# Nanobody edits against a Campylobacter sputorum GGDEF domain-containing protein

The target was a GGDEF domain-containing protein from Campylobacter sputorum.

Target sequence: MRGGGVLSIIILDADNFKCVNDEFGHNVGDNVLIALSNVLKENIRTDDIICRIGGDEFLIICPYTNKSGALKLAKHLLKAINSIKIILGKRNSKKIYWQGSASLGVASSEDNAKSFQDLIKIADIKMYKAKNSGRNCVR

Starting nanobody (VHH), numbered sequentially along the chain: QVQLQESGGGLVQAGGSLRLSCKASGIISSSTVMTWYRQAPGKERELVALIFGGRSRWTVDSVKGRFTISRDNVQNTVYLEMNNLKPEDTAVYYCNAFEIGTFKFYWGQGTQVTVSS

Here is the predicted structure of the unmutated complex.
Amino acid sequence: MRGGGVLSIIILDADNFKCVNDEFGHNVGDNVLIALSNVLKENIRTDDIICRIGGDEFLIICPYTNKSGALKLAKHLLKAINSIKIILGKRNSKKIYWQGSASLGVASSEDNAKSFQDLIKIADIKMYKAKNSGRNCVR
Amino acid sequence: QVQLQESGGGLVQAGGSLRLSCKASGIISSSTVMTWYRQAPGKERELVALIFGGRSRWTVDSVKGRFTISRDNVQNTVYLEMNNLKPEDTAVYYCNAFEIGTFKFYWGQGTQVTVSS
């Protein structure tokens, strides 16, 4: 490891999570979050850190990872998330599933971020752009 | 609710060493991101080092292998070990805590480090 480097972060939001809670209850929503958290933990590196920062939002801190590396990781995570399928309940005797989907924003200290607060702000803006671009993507 | 107190700054000759301390008066949990910043005269505040979860650490390129961040959970204290100090390291150094669960940031008052040639 070099004696200094780039710091990157990823903020992600589970797509359509409010609908899950509203329609199927918070216990079912918690199952979605647990599944999501487990997939994220299984697919990050040892030095990467995953933290829940809101109801359906996660922060991933990637020390010594440049923007390109963080984008590759974010795309890998999204692919892994897309493999999640969680039973939410039944409607008219038919099982209803949450198909894994998330909107991710990436920020790097290479983006002229002067503080950790700046990294959070940049990643959050990009995550919202991913949501507004149709979800299930990385920006 | 968390109060941070920096100490350990001062005047030091180039090539010398200092250890900065950041003592927290509130609870610092494993979900708190601890960061050191510095602000040189006439410059914007810059991110210097970060520690989270006891082992995940990062330092900015400009302090390449010269600065080490560490944490003592018993003493509720974060340290910045600064070696081979250079005049360009002269700045006010600030400690910051980011509490993930509440999305709140807490700042110390800063401690002056002056490196003379």

All structures and binding effects described here were computed, and none was measured.

## 1. S56Y and F103L

The first variant combined S56Y in the binder's CDR2 with F103L in CDR3, and it ranked about the same as the starting design. Neither design could be placed reliably on the target, so there were no contacts to compare. The starting design remained the baseline, the best design so far and the one on which the next edits were made.

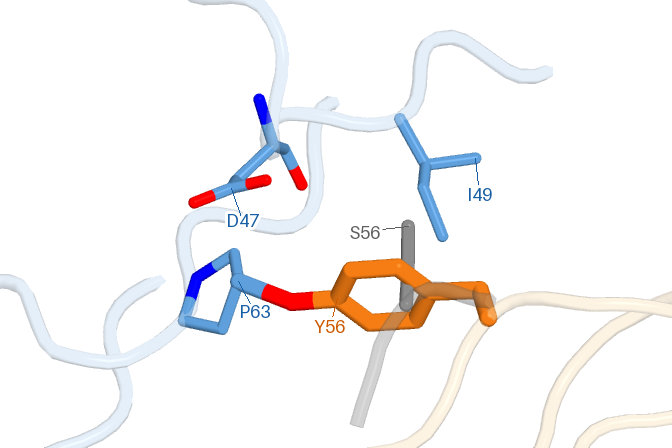
Close-up of S56Y with target D47, I49 and P63, showing the old side chain in gray, the new one in orange and the target's residues in blue. In every panel, a dashed line is a polar contact in that particular model; the discussion ignores those that don't recur across predictions.

## 2. F52L and S56A

Pairing F52L with S56A, both in CDR2, left predicted affinity essentially unchanged. The edits exchanged an aromatic ring for a smaller aliphatic side chain and removed a hydroxyl, but the binding mode stayed uncertain. Neither was kept.

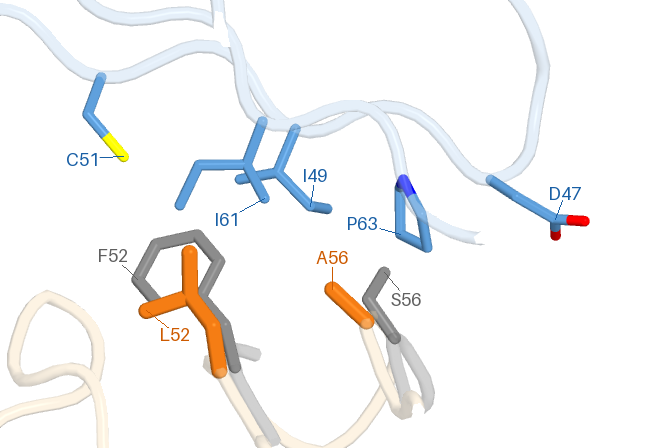
F52L and S56A, shown with target D47, I49, C51, I61 and P63.

## 3. W58K

With W58K in CDR2, the design ranked worse than the baseline. A broad aromatic surface gave way to a flexible, positively charged chain. The tryptophan may have been useful even at this stage, though no trustworthy contacts were available to explain the drop. The binder kept W58.

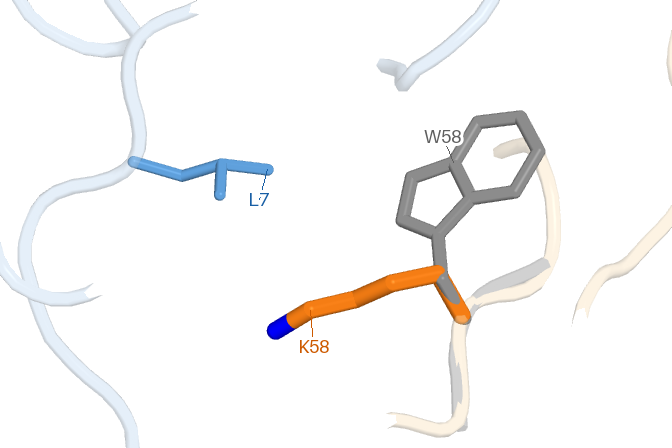
W58K and target L7, with the old binder laid onto the new pose.

## 4. S56D

The CDR2 edit S56D made no appreciable difference to the ranking. With a negative charge in place of the hydroxyl, the binder still had no well-defined position on the target, so the variant revealed little about this site. It was set aside.

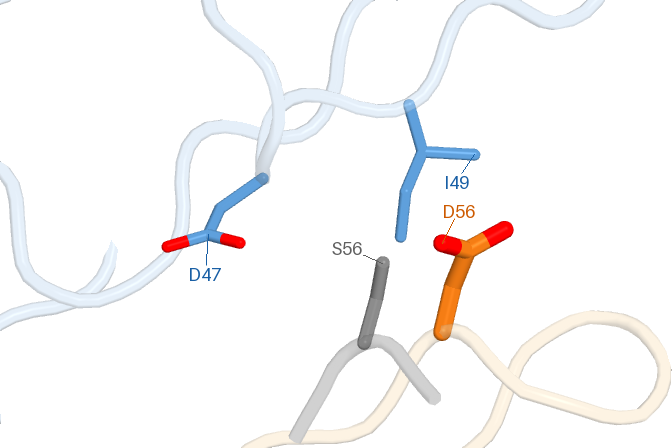
S56D, shown with target D47 and I49.

## 5. V33K

V33K, in CDR1, lowered predicted affinity and was dropped. A small hydrophobic residue may suit this position better than a long, charged one, but the complex was too uncertain before and after the edit for contacts to confirm it.

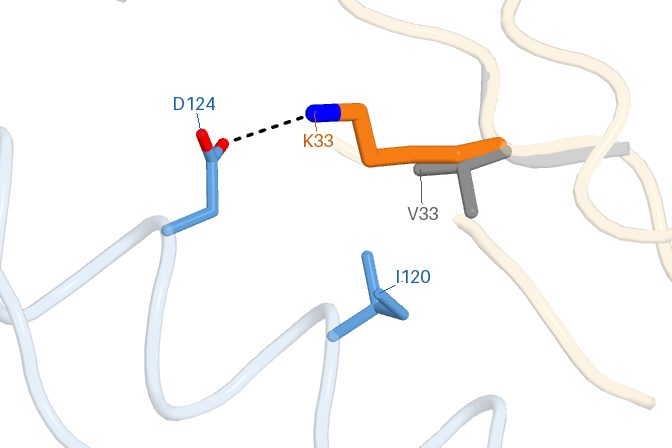
V33K and target I120 and D124, with the old binder laid onto the new pose.

## 6. F52A and G101R

When F52A in CDR2 was combined with G101R in CDR3, the modelled interaction got stronger. The binder now took up a well-defined position, with its A52 resting against target I49 and its R101 just grazing target R52 and I53.

Removing a bulky ring may have let CDR2 settle against the target, but the edits came together and neither could be credited alone. Both entered the new baseline.

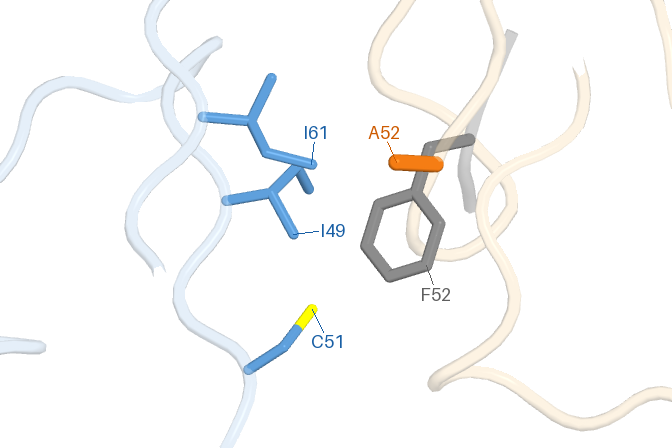
F52A, shown with target I49, C51 and I61.

## 7. S56Y

S56Y, made alone on the new baseline, ranked far worse. The binder's serine had formed a hydrogen bond to the backbone of target D47 and lain against target I49. With tyrosine, the complex could no longer be modelled reliably, which suggested that the ring was too bulky for the site.

The same edit may have cost nothing in variant 1 because there was no settled interface to disrupt. S56 stayed.

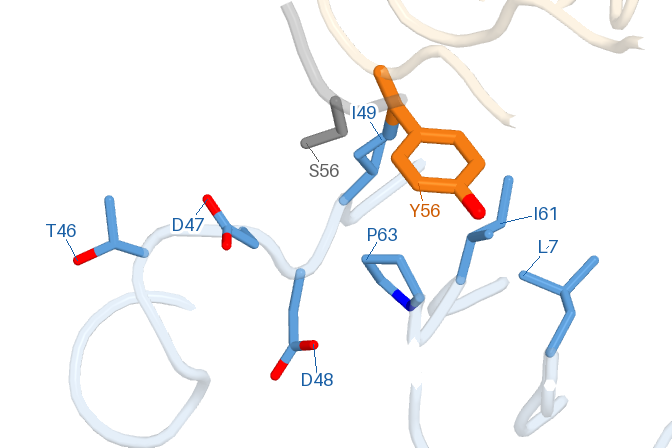
S56Y, shown with target L7, T46, D47, D48, I49, I61 and P63.

## 8. F103R

Predicted affinity was far higher after the CDR3 edit F103R. The phenylalanine had made hydrophobic contact with target I53 and I120, whereas the arginine formed salt bridges with target E57 and D124. Elsewhere, binder A52 lost its contact with target I49.

Arginine's long chain ends in a positively charged group that can engage neighbouring carboxylates, and this pairing probably outweighed the lost packing. The variant became the baseline.

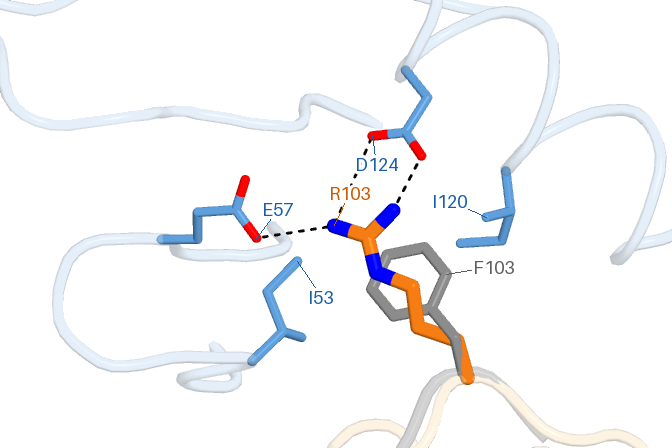
F103R, shown with target I53, E57, I120 and D124.

## 9. T59N and N96L

Together, T59N in CDR2 and N96L in CDR3 made the modelled interaction much weaker. Binder T59 had hydrogen-bonded to target Y64 through both its backbone and its side chain, and asparagine preserved only the backbone bond. Binder residue 96 was in marginal contact with target Q117 before and after.

Losing the threonine hydroxyl's bond was a plausible cost, but its share could not be separated from that of N96L. Both edits were discarded.

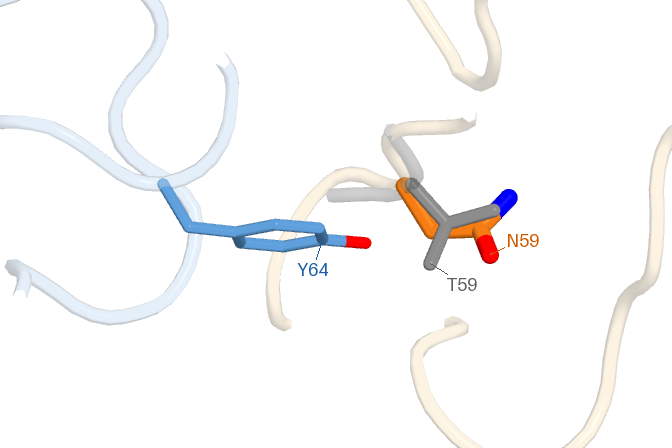
T59N, shown with target Y64.

## 10. N96I

The single CDR3 edit N96I ranked worse than the baseline. The asparagine had only brushed target Q117, and isoleucine made no lasting contact with the target, while binder D61 gained contact with target G4.

These small changes did not readily explain the result. Asparagine may help shape the base of CDR3, and it was retained.

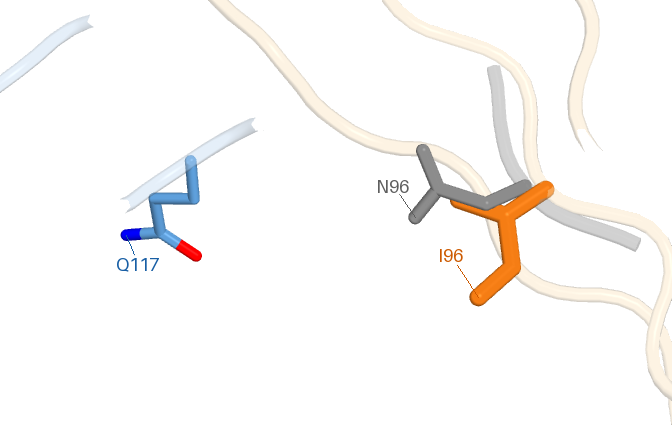
N96I, shown with target Q117.

## 11. F98N

F98N in CDR3 gave a lower predicted affinity. The binder's phenylalanine had lain against target F116 and I120. Asparagine still met F116 and added a hydrogen bond to target Q117, but it no longer reached I120. Binder N96 also gained a hydrogen bond to Q117, while binder I100 lost contact with target C51.

The new polar bonds apparently could not make up for covering less hydrophobic surface, so F98 stayed.

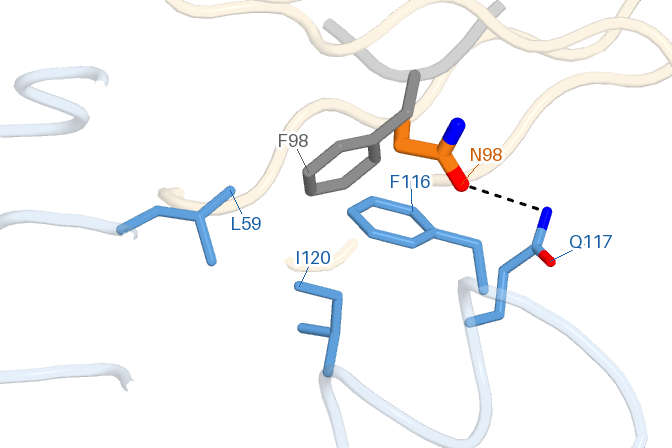
F98N, shown with target L59, F116, Q117 and I120.

## 12. R101L

The variant carrying R101L in CDR3 ranked about level with the baseline. Arginine and leucine alike only skimmed target I53, which suggested that this position lay at the margin of the interface and did not need a positive charge. R101 was carried forward.

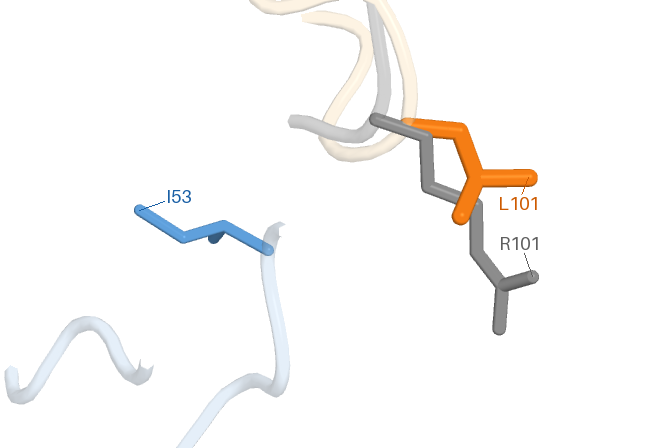
R101L, shown with target I53.

## 13. S56M

After S56M in CDR2, the modelled interaction was about as strong as before. Methionine gave up the serine's hydrogen bond to the backbone of target D47, kept the contact with target I49, and extended to target I61 and P63.

The added hydrophobic contact may have roughly offset the lost bond, with the flexible chain adapting to the available space. The baseline did not change.

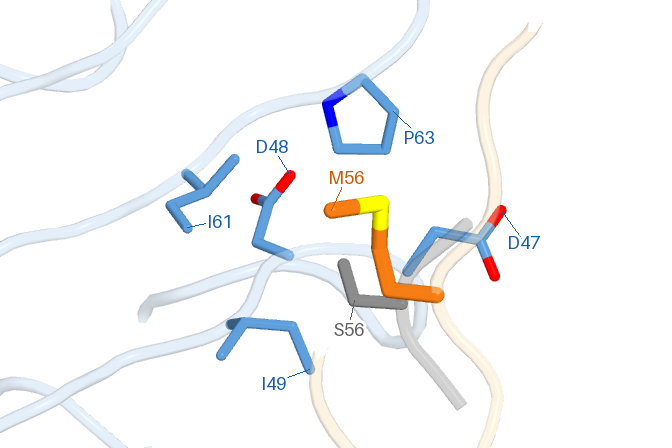
S56M, shown with target D47, D48, I49, I61 and P63.

## 14. N96G

N96G in CDR3 weakened the modelled interaction and was not kept. The faint contact with target Q117 disappeared, and binder K64 came to rest against target Y64.

Again, the contacts offered little explanation. Since both a branched hydrophobic side chain and the absence of one ranked worse, the asparagine might have had a structural role within the binder.

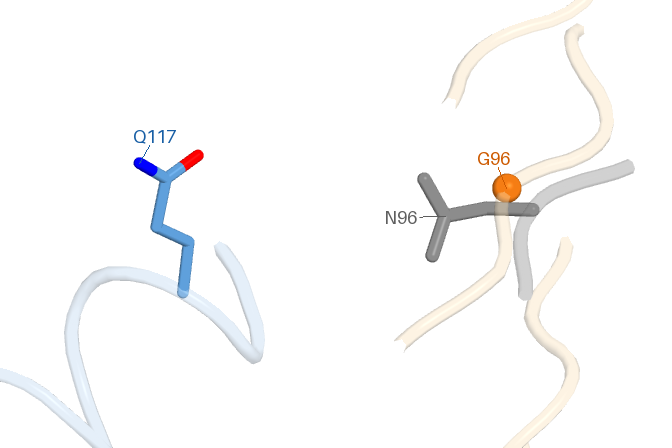
N96G, shown with target Q117.

## 15. W58V

With W58V in CDR2, predicted affinity was far lower. The tryptophan had hydrogen-bonded to the backbone of target G5 and spread across target G5, L7, P63 and Y64. Valine reached only P63.

Nearby hydrogen bonds were lost too, from the side chain of binder T59 to target Y64 and from binder D61 to the backbone of target G5. New packing between binder E44 and target K114 did not compensate. The large indole ring appeared to anchor this whole stretch, and W58 stayed.

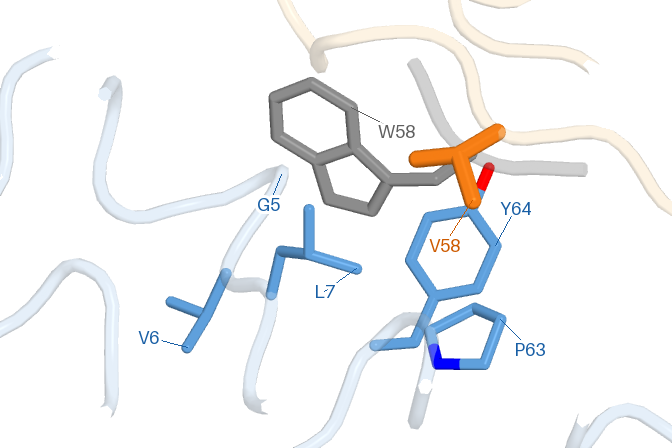
W58V, shown with target G5, V6, L7, P63 and Y64.

## 16. S56T

The CDR2 edit S56T ranked better than the baseline. Threonine kept the hydrogen bond to the backbone of target D47 and the contact with target I49, and it added packing against target D47 and P63. Binder A52 regained target I49 and binder R55 met target T46, although binder I100 lost target L59.

Threonine adds a methyl group while keeping a hydroxyl, which probably let it fill the site more closely without the trade that methionine made. This variant became the baseline.

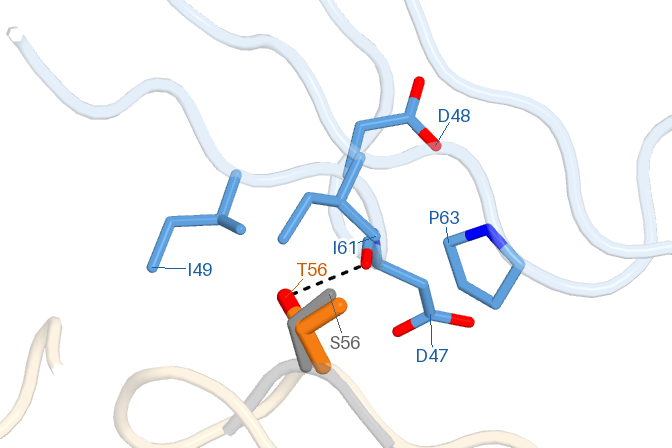
S56T, shown with target D47, D48, I49, I61 and P63.

## 17. T56F

T56F, at the same CDR2 position, made the modelled interaction far weaker. Threonine had fitted against target D47, I49 and P63, but with phenylalanine the binder had no dependable placement.

This echoed tyrosine in variant 7. Because methionine had been tolerated without the hydrogen bond, rigid aromatic bulk seemed the likelier cause. The edit was rejected.

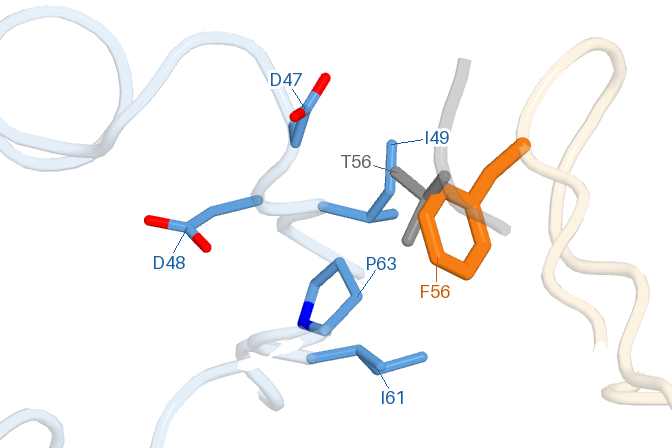
T56F, shown with target D47, D48, I49, I61 and P63.

## The final design

Variant 16 was the best overall, carrying F52A, S56T, G101R and F103R. It ranked far better than the starting design, and its interface was predicted with confidence.

Final sequence: QVQLQESGGGLVQAGGSLRLSCKASGIISSSTVMTWYRQAPGKERELVALIAGGRTRWTVDSVKGRFTISRDNVQNTVYLEMNNLKPEDTAVYYCNAFEIRTRKFYWGQGTQVTVSS

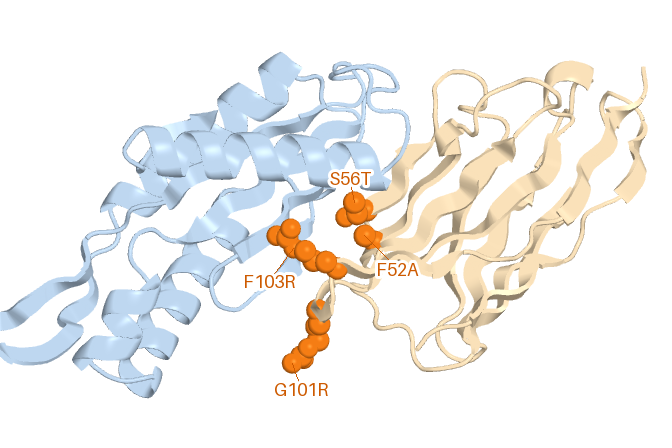
The whole final complex, with the target in pale blue, the binder in pale orange and the side chains that differ from the start as orange spheres.

## What the predictions favored against this target

In CDR3, the predictions favored arginine at binder position 103, paired with the target's acidic E57 and D124. They also preferred phenylalanine to asparagine at 98, against target F116 and I120. In the final model, binder V33, L50 and F105 joined the hydrophobic cluster around target F116, and binder I100 covered target C51 and I53. The framework contributed as well, with binder Y37 bonding to the backbone of target F116 and binder E44 pairing with target K114, though neither was edited.

In CDR2, the predictions favored tryptophan at 58, broad enough to span target G5, L7, P63 and Y64. Position 56 did best with threonine, which offered a hydroxyl to the backbone of target D47 along with compact packing. Threonine at 59 and alanine at 52 also appeared suitable, but those positions were only changed alongside others. Position 101 in CDR3 accepted arginine or leucine about equally.

The predictions argued against aromatic rings at binder position 56, lysine at 33 or 58, and shrinking W58 or F98. Replacing N96 was also disfavored, even though that residue hardly reached the target.